User: The target is a lysozyme from Hymenobacteraceae: MAAALFTFCLTLLSAGSDPSAYLHGIDVSRYQKEVDWKHVKESNINFAFIKATEGDFLKDPFFDRNWEHSRQQGIKRGAYHYYLPWVNVDQQIELFKNTVTLQPGDLAPVLDVETFAQDVSDAQMRNDVRLWLTSIEKHYGVKPIIYTYQKFYDLKLRGHFPGYHFWIARYQNEEPSTHPKDKMAFWQYSEKGIVKGIESPVDVNWFYGDLEDLSTFCVPAPAEQPAPATVIAQTK

The starting binder is a nanobody: QLQLVESGGGLVQAGGSLRLSCTASGSYKSIGWFRQGPGKEREFVAYIYVDDDVTYYADSVKGRFTISRDNAKNTLYLQMNSLKSEDTAVYYCAAITDTPSPFVVWGKGTRVTVSS

This is the structural model for those sequences.
Amino acid sequence: MAAALFTFCLTLLSAGSDPSAYLHGIDVSRYQKEVDWKHVKESNINFAFIKATEGDFLKDPFFDRNWEHSRQQGIKRGAYHYYLPWVNVDQQIELFKNTVTLQPGDLAPVLDVETFAQDVSDAQMRNDVRLWLTSIEKHYGVKPIIYTYQKFYDLKLRGHFPGYHFWIARYQNEEPSTHPKDKMAFWQYSEKGIVKGIESPVDVNWFYGDLEDLSTFCVPAPAEQPAPATVIAQTK
Amino acid sequence: QLQLVESGGGLVQAGGSLRLSCTASGSYKSIGWFRQGPGKEREFVAYIYVDDDVTYYADSVKGRFTISRDNAKNTLYLQMNSLKSEDTAVYYCAAITDTPSPFVVWGKGTRVTVSS
């Protein structure tokens, strides 16, 4: 009988969990006004989530500036949508798609789900959130992240979104508490961050991993394909 | 607890004008108008953010409707001009609170009927 060949792998699990490698990031909207992204980069900020849209009617007036200037400084950028449960989900999807263009290497879209609406049942809200998530994944080619805070997560989302990563706000010494089957990748640990380049308080976040781990949340490069059929060869 | 009370609805002829009011009993971070026409889903009309007074309008009302606030009276207004039959709806005031647990608060609505 062959010696068993399959003690294959205890080796892979630890690099991404080294706390000394955890990345630090911010999230911003128009409330931070004009951000000096060069100073933000110099402050050891590795990623930024930037408000793009809210409901079916708001494009954040600083989105274009924040989007382009963060890219110019080499900060990993992602866009988020502030979800309004009483607003038609298809209209919210459409606004986000019309506002945000992603490039390979940009972070996955984020759905910010944090507003209670007594006139929308939990089942309806969860179904609409799933529609947003799946439609956006189909459009951009990357699975979105769900942002919320600990109380809303516990009451509305815990255990209902298998296969999605969460970004959870909890402003205490202890990190967010999650369902064993749910995955948490980001912790918003303070809304009172002081970051050079930003004059107002700013949300600050940990990502549970290093830059290689963060790349798994980014829009992938297009699949390698044959060159297009020869069109017209240039000649002198 | 935040309460919103709308007023100013009524019957008006097409091409006419009407002003709606919404008086709030407390603070909020954003407030606006939504409407629900006969057999239709509730839809966005106009919205304003408290911190910078930036306003937003649905395309169907842009140029005809104006949202504004009187901070001293804690009252939101919707000036509706050049009214059309398709503006017939129950108009609701809605605000999002500025607590750590954001939630929407609705008024009971005020009916606007535009006769042809």
């Amino acid at each position: 009988m062959a010696a068993a060949l399959f003690t294959f792998c205890l080796t892979l699990l630890s690099a991404g969990s080294d706390p000394s490698a955890y990345l630090h990031g911010i999230d911003v909207s128009r409330y931070q006004k004009e951000v000096d992204w060069k100073h933000v980069k110099e402050s050891n900020i590795n990623f930024a989530f930037i408000k793009a849209t809210e409901g079916d009617f708001l494009k954040d007036p600083f989105f274009d500036r924040n989007w382009e200037h963060s890219r110019q400084q080499g900060i990993k950028r992602g866009a988020y949508h502030y979800y309004l449960p009483w607003v038609n989900v298809d209209q919210q999807i459409e606004l986000f798609k019309n506002t945000v263009t992603l490039q390979p290497g940009d972070l996955a879209p984020v759905l910010d789900v944090e507003t209670f609406a007594q006139d929308v049942s939990d089942a309806q809200m969860r179904n609409d959130v799933r529609l947003w998530l799946t439609s956006i994944e189909k459009h951009y080619g990357v699975k979105p992240i769900i942002y919320t805070y600990q109380k809303f997560y516990d009451l509305k989302l815990r255990g209902h979104f298998p296969g999605y990563h969460f970004w959870i706000a909890r402003y205490q010494n202890e990190e967010p508490s999650t369902h064993p089957k749910d995955k948490m990748a980001f912790w918003q640990y303070s809304e009172k961050g002081i970051v050079k380049g930003i004059e107002s308080p700013v949300d600050v976040n940990w990502f549970y991993g290093d830059l290689e781990d963060l790349s798994t949340f980014c829009v992938p490069a297009p699949a390698e394909q044959p060159a297009p059929a020869t069109v017209i060869a240039q000649t002198k | 607890q935040l309460q919103l009370v709308e007023s100013g609805g009524g019957l008006v002829q097409a091409g006419g004008s009407l002003r709606l009011s919404c008086t709030a009993s407390g603070s909020y971070k954003s407030i606006g108008w939504f409407r629900q026409g006969p057999g239709k889903e509730r839809e966005f009309v106009a919205y304003i953010y408290v911190d910078d007074d930036v306003t937003y309008y649905a395309d169907s009302v842009k140029g005809r409707f104006t949202i504004s606030r009187d901070n001293a009276k804690n009252t939101l207004y919707l000036q509706m001009n050049s009214l059309k039959s398709e503006d017939t709806a129950v108009y609701y005031c809605a605000a999002i609170t500025d607590t750590p647990s954001p939630f929407v608060v609705w008024g009971k609505g005020t009916r606007v009927t535009v006769s042809s």

Where do they meet?

Reply: Mostly on target loops, which offer aromatic Phe57, Trp86 and Phe116 and acidic Glu54 and Asp119, while a helix supplies Arg30. All structures and outcomes here are computed, not measured. Numbering is sequential along each chain and follows no antibody scheme. Each mutant is made from, and compared with, the best nanobody so far, called the template.

User: In the binder's CDR3 loop, Pro102 rests against target Thr115 and Tyr149 and shares a backbone hydrogen bond with Phe116. Any binding penalty from Pro102→Ile?

Reply: None is predicted, and no bonus either. Isoleucine trades target Tyr149 for Glu114, and binder Ser101 gains a hydrogen bond to target Lys151. The backbone bond survives, which may explain the tolerance.

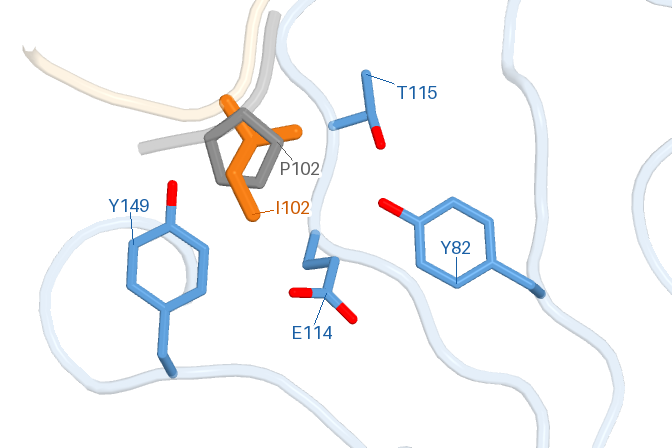
Pro102→Ile is shown with the old side chain gray, the new one orange, and target Glu114, Thr115 and Tyr149 blue. In every panel, a dashed line is a polar contact in that particular model; only those that persist from model to model count as bonds in the text.

User: Asp52 in CDR2 forms a salt bridge with target Arg30. Is the Asp52→Glu mutant a weaker or stronger partner?

Reply: Neither, by prediction. Glutamate keeps the bridge and lies against target Arg30 and Tyr31, while two aromatic contacts lapse elsewhere. Either acid seems to serve.

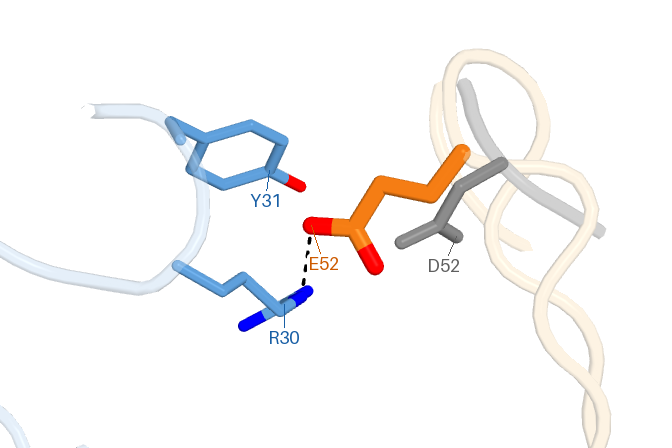
Asp52→Glu appears with target Arg30 and Tyr31.

User: Ile96 in CDR3 leans on target Trp86. Is Ile96→Asn harmful or helpful to the complex?

Reply: Harmful, in the model, so isoleucine stays. Asparagine only grazes target Tyr82, Leu84, Trp86 and Thr115. A polar amide probably covers this largely hydrophobic patch poorly.

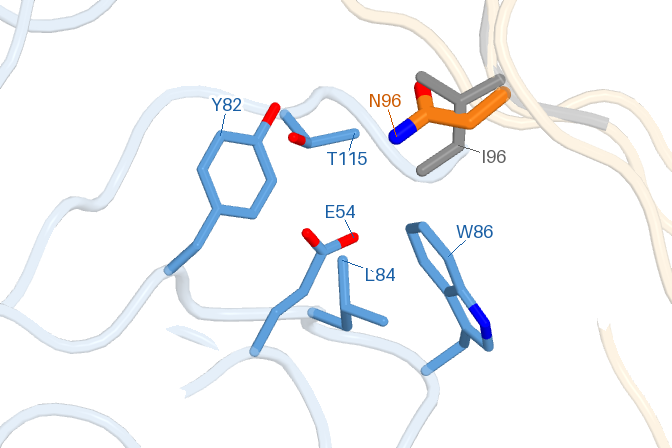
Ile96→Asn is drawn with target Tyr82, Leu84, Trp86 and Thr115.

User: Ser101 in CDR3 touches target Phe116. Is Ser101→Ile affinity-enhancing, affinity-reducing or affinity-neutral?

Reply: Affinity-reducing, as computed. Isoleucine also reaches target Lys151, Phe152 and Leu155, but binder Pro102 loses its packing against target Thr115 and Tyr149, despite a new hydrogen bond to Thr115. The added bulk may unseat the loop.

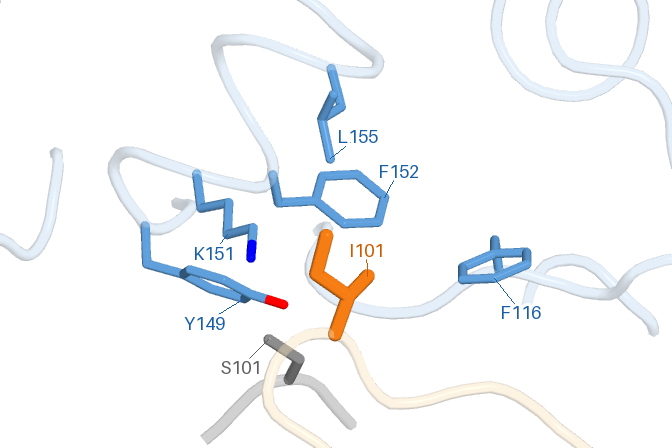
Ser101→Ile appears with target Phe116, Lys151, Phe152 and Leu155.

User: Phe103 in CDR3 also lies against target Phe116. Where does Phe103→Tyr land relative to the template?

Reply: On par in predicted binding. The ring keeps that contact, and the hydroxyl finds no partner on the target.

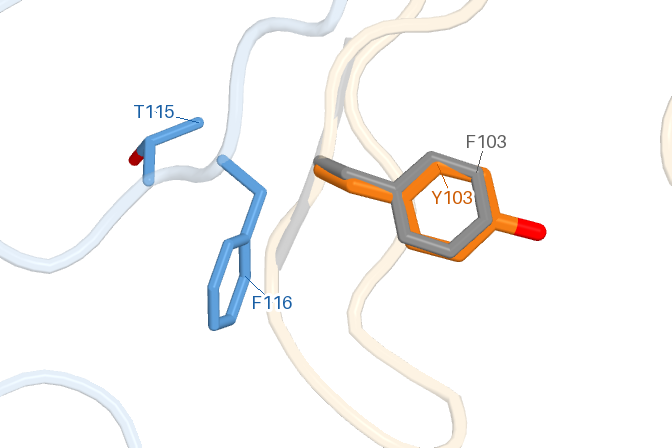
Phe103→Tyr is shown with target Thr115 and Phe116.

User: Lys29 in CDR1 just brushes target Tyr82. Does Lys29→Val carry a penalty?

Reply: The model shows neither cost nor benefit. Valine makes no lasting target contact, suggesting that lysine contributes little.

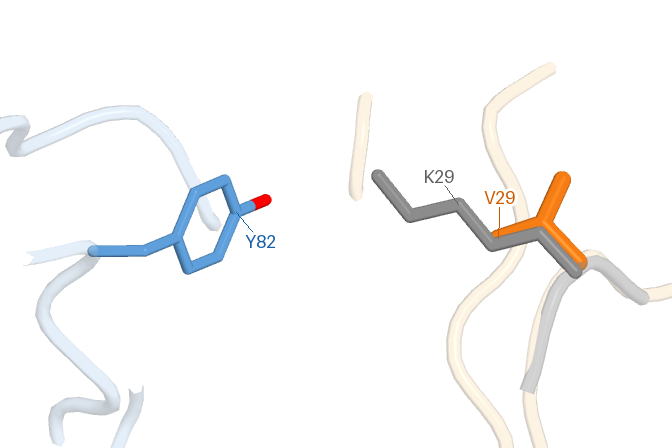
Lys29→Val appears with target Tyr82.

User: Does Phe103→Trp, enlarging the ring that meets target Phe116, make a weaker or stronger partner?

Reply: Apparently neither, as modelled. Tryptophan extends to target Gln118, while binder Phe34 loses target Trp86. More aromatic surface seems to bring no net gain.

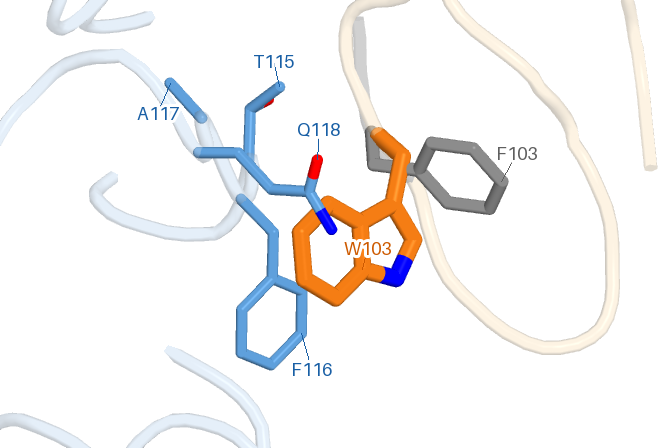
Phe103→Trp is drawn with target Phe116 and Gln118.

User: Is Phe103→Glu, replacing that ring on target Phe116 with an acid, harmful or helpful?

Reply: Helpful, by prediction, and this mutant becomes the template. Glutamate still touches target Phe116 and adds a hydrogen bond to Gln118. That bond may outweigh the packing lost by binder Phe34 and Pro102.

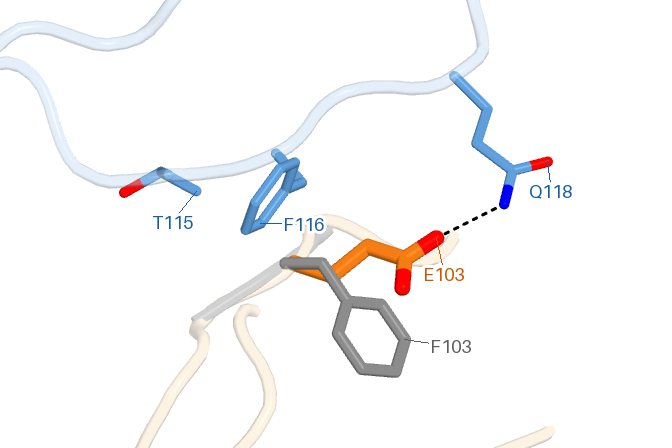
Phe103→Glu appears with target Phe116 and Gln118.

User: In this template, Lys29 hydrogen-bonds to target Tyr82. How would you categorise Lys29→Arg?

Reply: Affinity-neutral, as computed. Arginine merely skims that tyrosine, so the bond is probably worth little. Elsewhere, binder Phe34 regains target Trp86 and binder Tyr49 loses target Arg30.

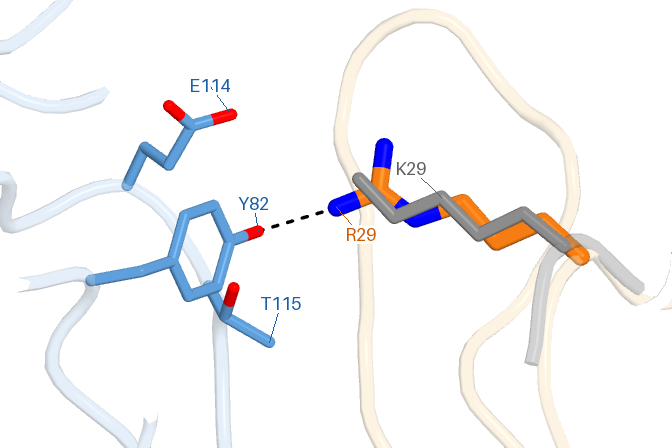
Lys29→Arg is shown with target Tyr82, Glu114 and Thr115.

User: Val104 in CDR3 nestles against target Trp86 and Ala117, with a backbone hydrogen bond to Phe116. Where does Val104→Gln land?

Reply: Far below the template in predicted binding. Glutamine keeps those contacts, though binder Glu103 loses its bond to target Gln118. The contacts alone hardly explain so large a drop. Burying a polar amide against tryptophan, away from water, is a plausible cost.

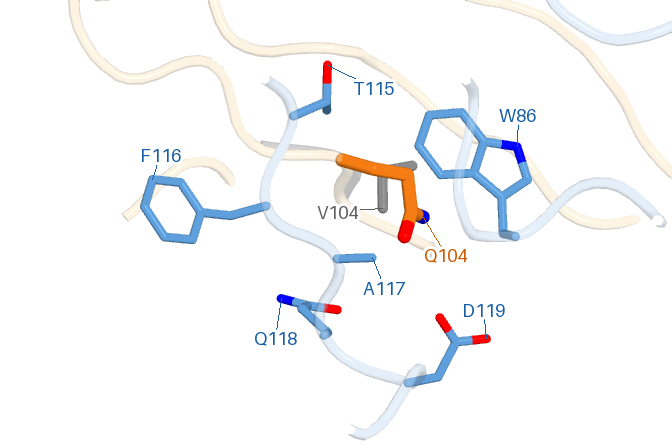
Val104→Gln appears with target Trp86, Phe116, Ala117 and Gln118.

User: Any penalty from Val104→Ile, at that same spot on target Trp86 and Ala117?

Reply: None is expected, nor any bonus. Isoleucine preserves valine's contacts, and its hydrophobic character likely suits the patch. Binder Phe34 regains target Trp86, while binder Asp51 loses its salt bridge to target Arg30.

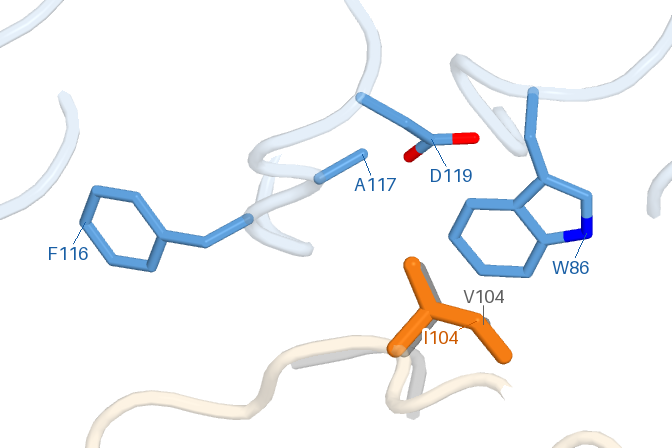
Val104→Ile is drawn with target Trp86, Phe116 and Ala117.

User: Binder Glu103 touches target Phe116 and hydrogen-bonds to Gln118. Is the Glu103→Met mutant weaker or stronger?

Reply: Neither, the prediction suggests. Methionine contacts both without the hydrogen bond, so glutamate's advantage over the rings may owe more to a slim, flexible side chain.

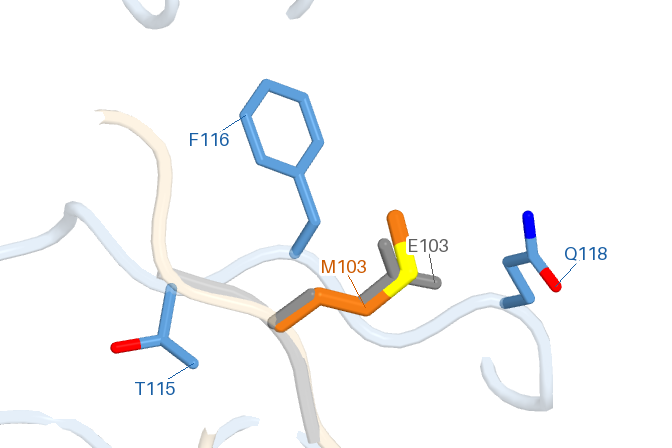
Glu103→Met appears with target Phe116 and Gln118.

User: Tyr47, at the start of CDR2, sits against target Phe57. Does Tyr47→Asn harm or help the complex?

Reply: It helps in the model, and joins Glu103 in the template. Asparagine still meets target Phe57, and binder Phe34 now contacts target Trp86 and Val87, although binder Asp51 loses its salt bridge. A smaller residue may let this face settle closer.

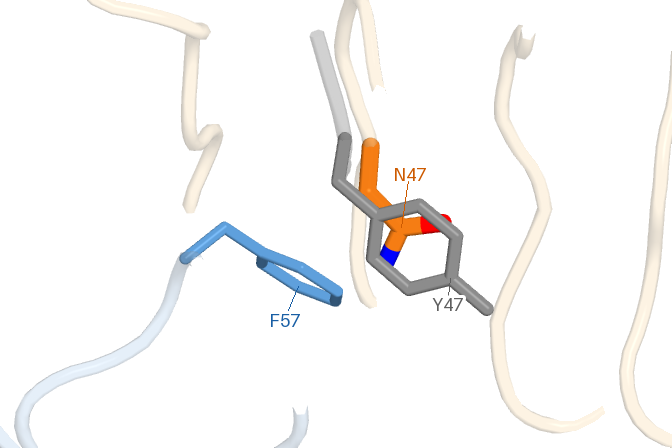
Tyr47→Asn is shown with target Phe57.

User: Binder Lys29 now only grazes target Tyr82. Which category fits Lys29→Arg on this template?

Reply: Affinity-neutral again, by prediction. Arginine brushes target Tyr82 and Glu114, and binder Pro102 regains target Thr115. The position seems peripheral.

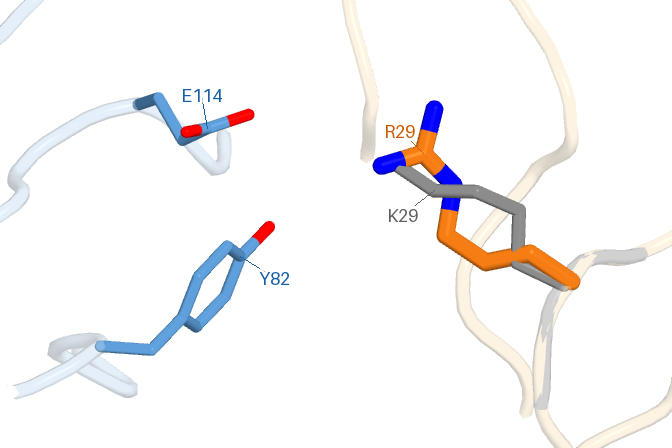
Lys29→Arg appears with target Tyr82 and Glu114.

User: Tyr56, at the far end of CDR2, contacts target Phe57 and Leu58. Where does Tyr56→Ile stand against the template?

Reply: Above it in computed binding, so the mutation is carried forward. Isoleucine touches the same pair, leaving the gain unexplained by contacts. A compact hydrophobic side chain may simply fit them better.

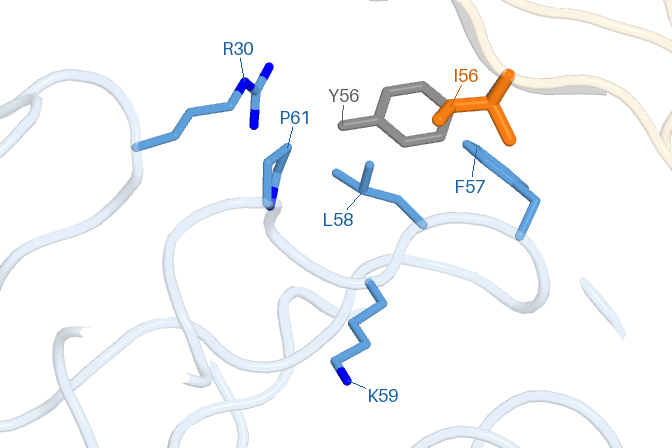
Tyr56→Ile is drawn with target Phe57 and Leu58.

User: Binder Glu103 now touches only target Phe116. Any penalty from Glu103→Lys?

Reply: None is predicted, and no gain, so glutamate stays. Lysine keeps the contact with the opposite charge, suggesting that charge matters little here.

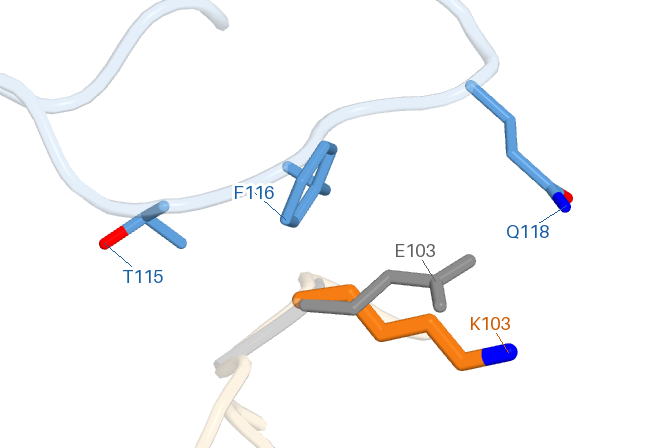
Glu103→Lys appears with target Thr115, Phe116 and Gln118.

User: Which design ranks highest overall?

Reply: The one combining Tyr47→Asn, Tyr56→Ile and Phe103→Glu, whose predicted binding is far better than the start's and whose interface is modelled with confidence: QLQLVESGGGLVQAGGSLRLSCTASGSYKSIGWFRQGPGKEREFVANIYVDDDVTIYADSVKGRFTISRDNAKNTLYLQMNSLKSEDTAVYYCAAITDTPSPEVVWGKGTRVTVSS

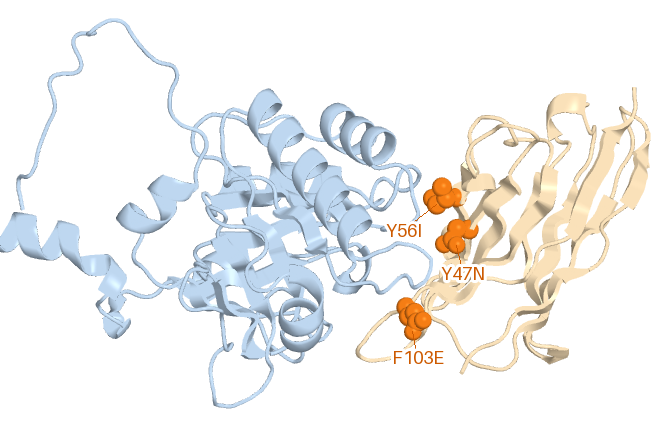
The final complex has the target pale blue, the binder pale orange and the mutated side chains as orange spheres.

User: What does this target want from a binder?

Reply: The predictions favor hydrophobic cover for target Trp86, supplied by binder Phe34, Ile96, Trp106 and valine or isoleucine at 104. Binder residues 102 and 104 hold target Phe116 through backbone hydrogen bonds, alongside a small serine at 101 and a flexible, nonaromatic side chain at 103. Near target Phe57, where binder Phe44 also sits, asparagine at 47 and isoleucine at 56 are preferred to tyrosines.

Polar links complete the modelled interface: an acid at binder position 52 pairs with target Arg30, while binder Glu41, Arg42 and Tyr49, none of them varied here, meet target Asn88, Asp119 and Glu54 respectively. Binder position 29 tolerates both replacements tried. The predictions argue against bulky isoleucine at 101 and against polar amides at 96 and, above all, 104.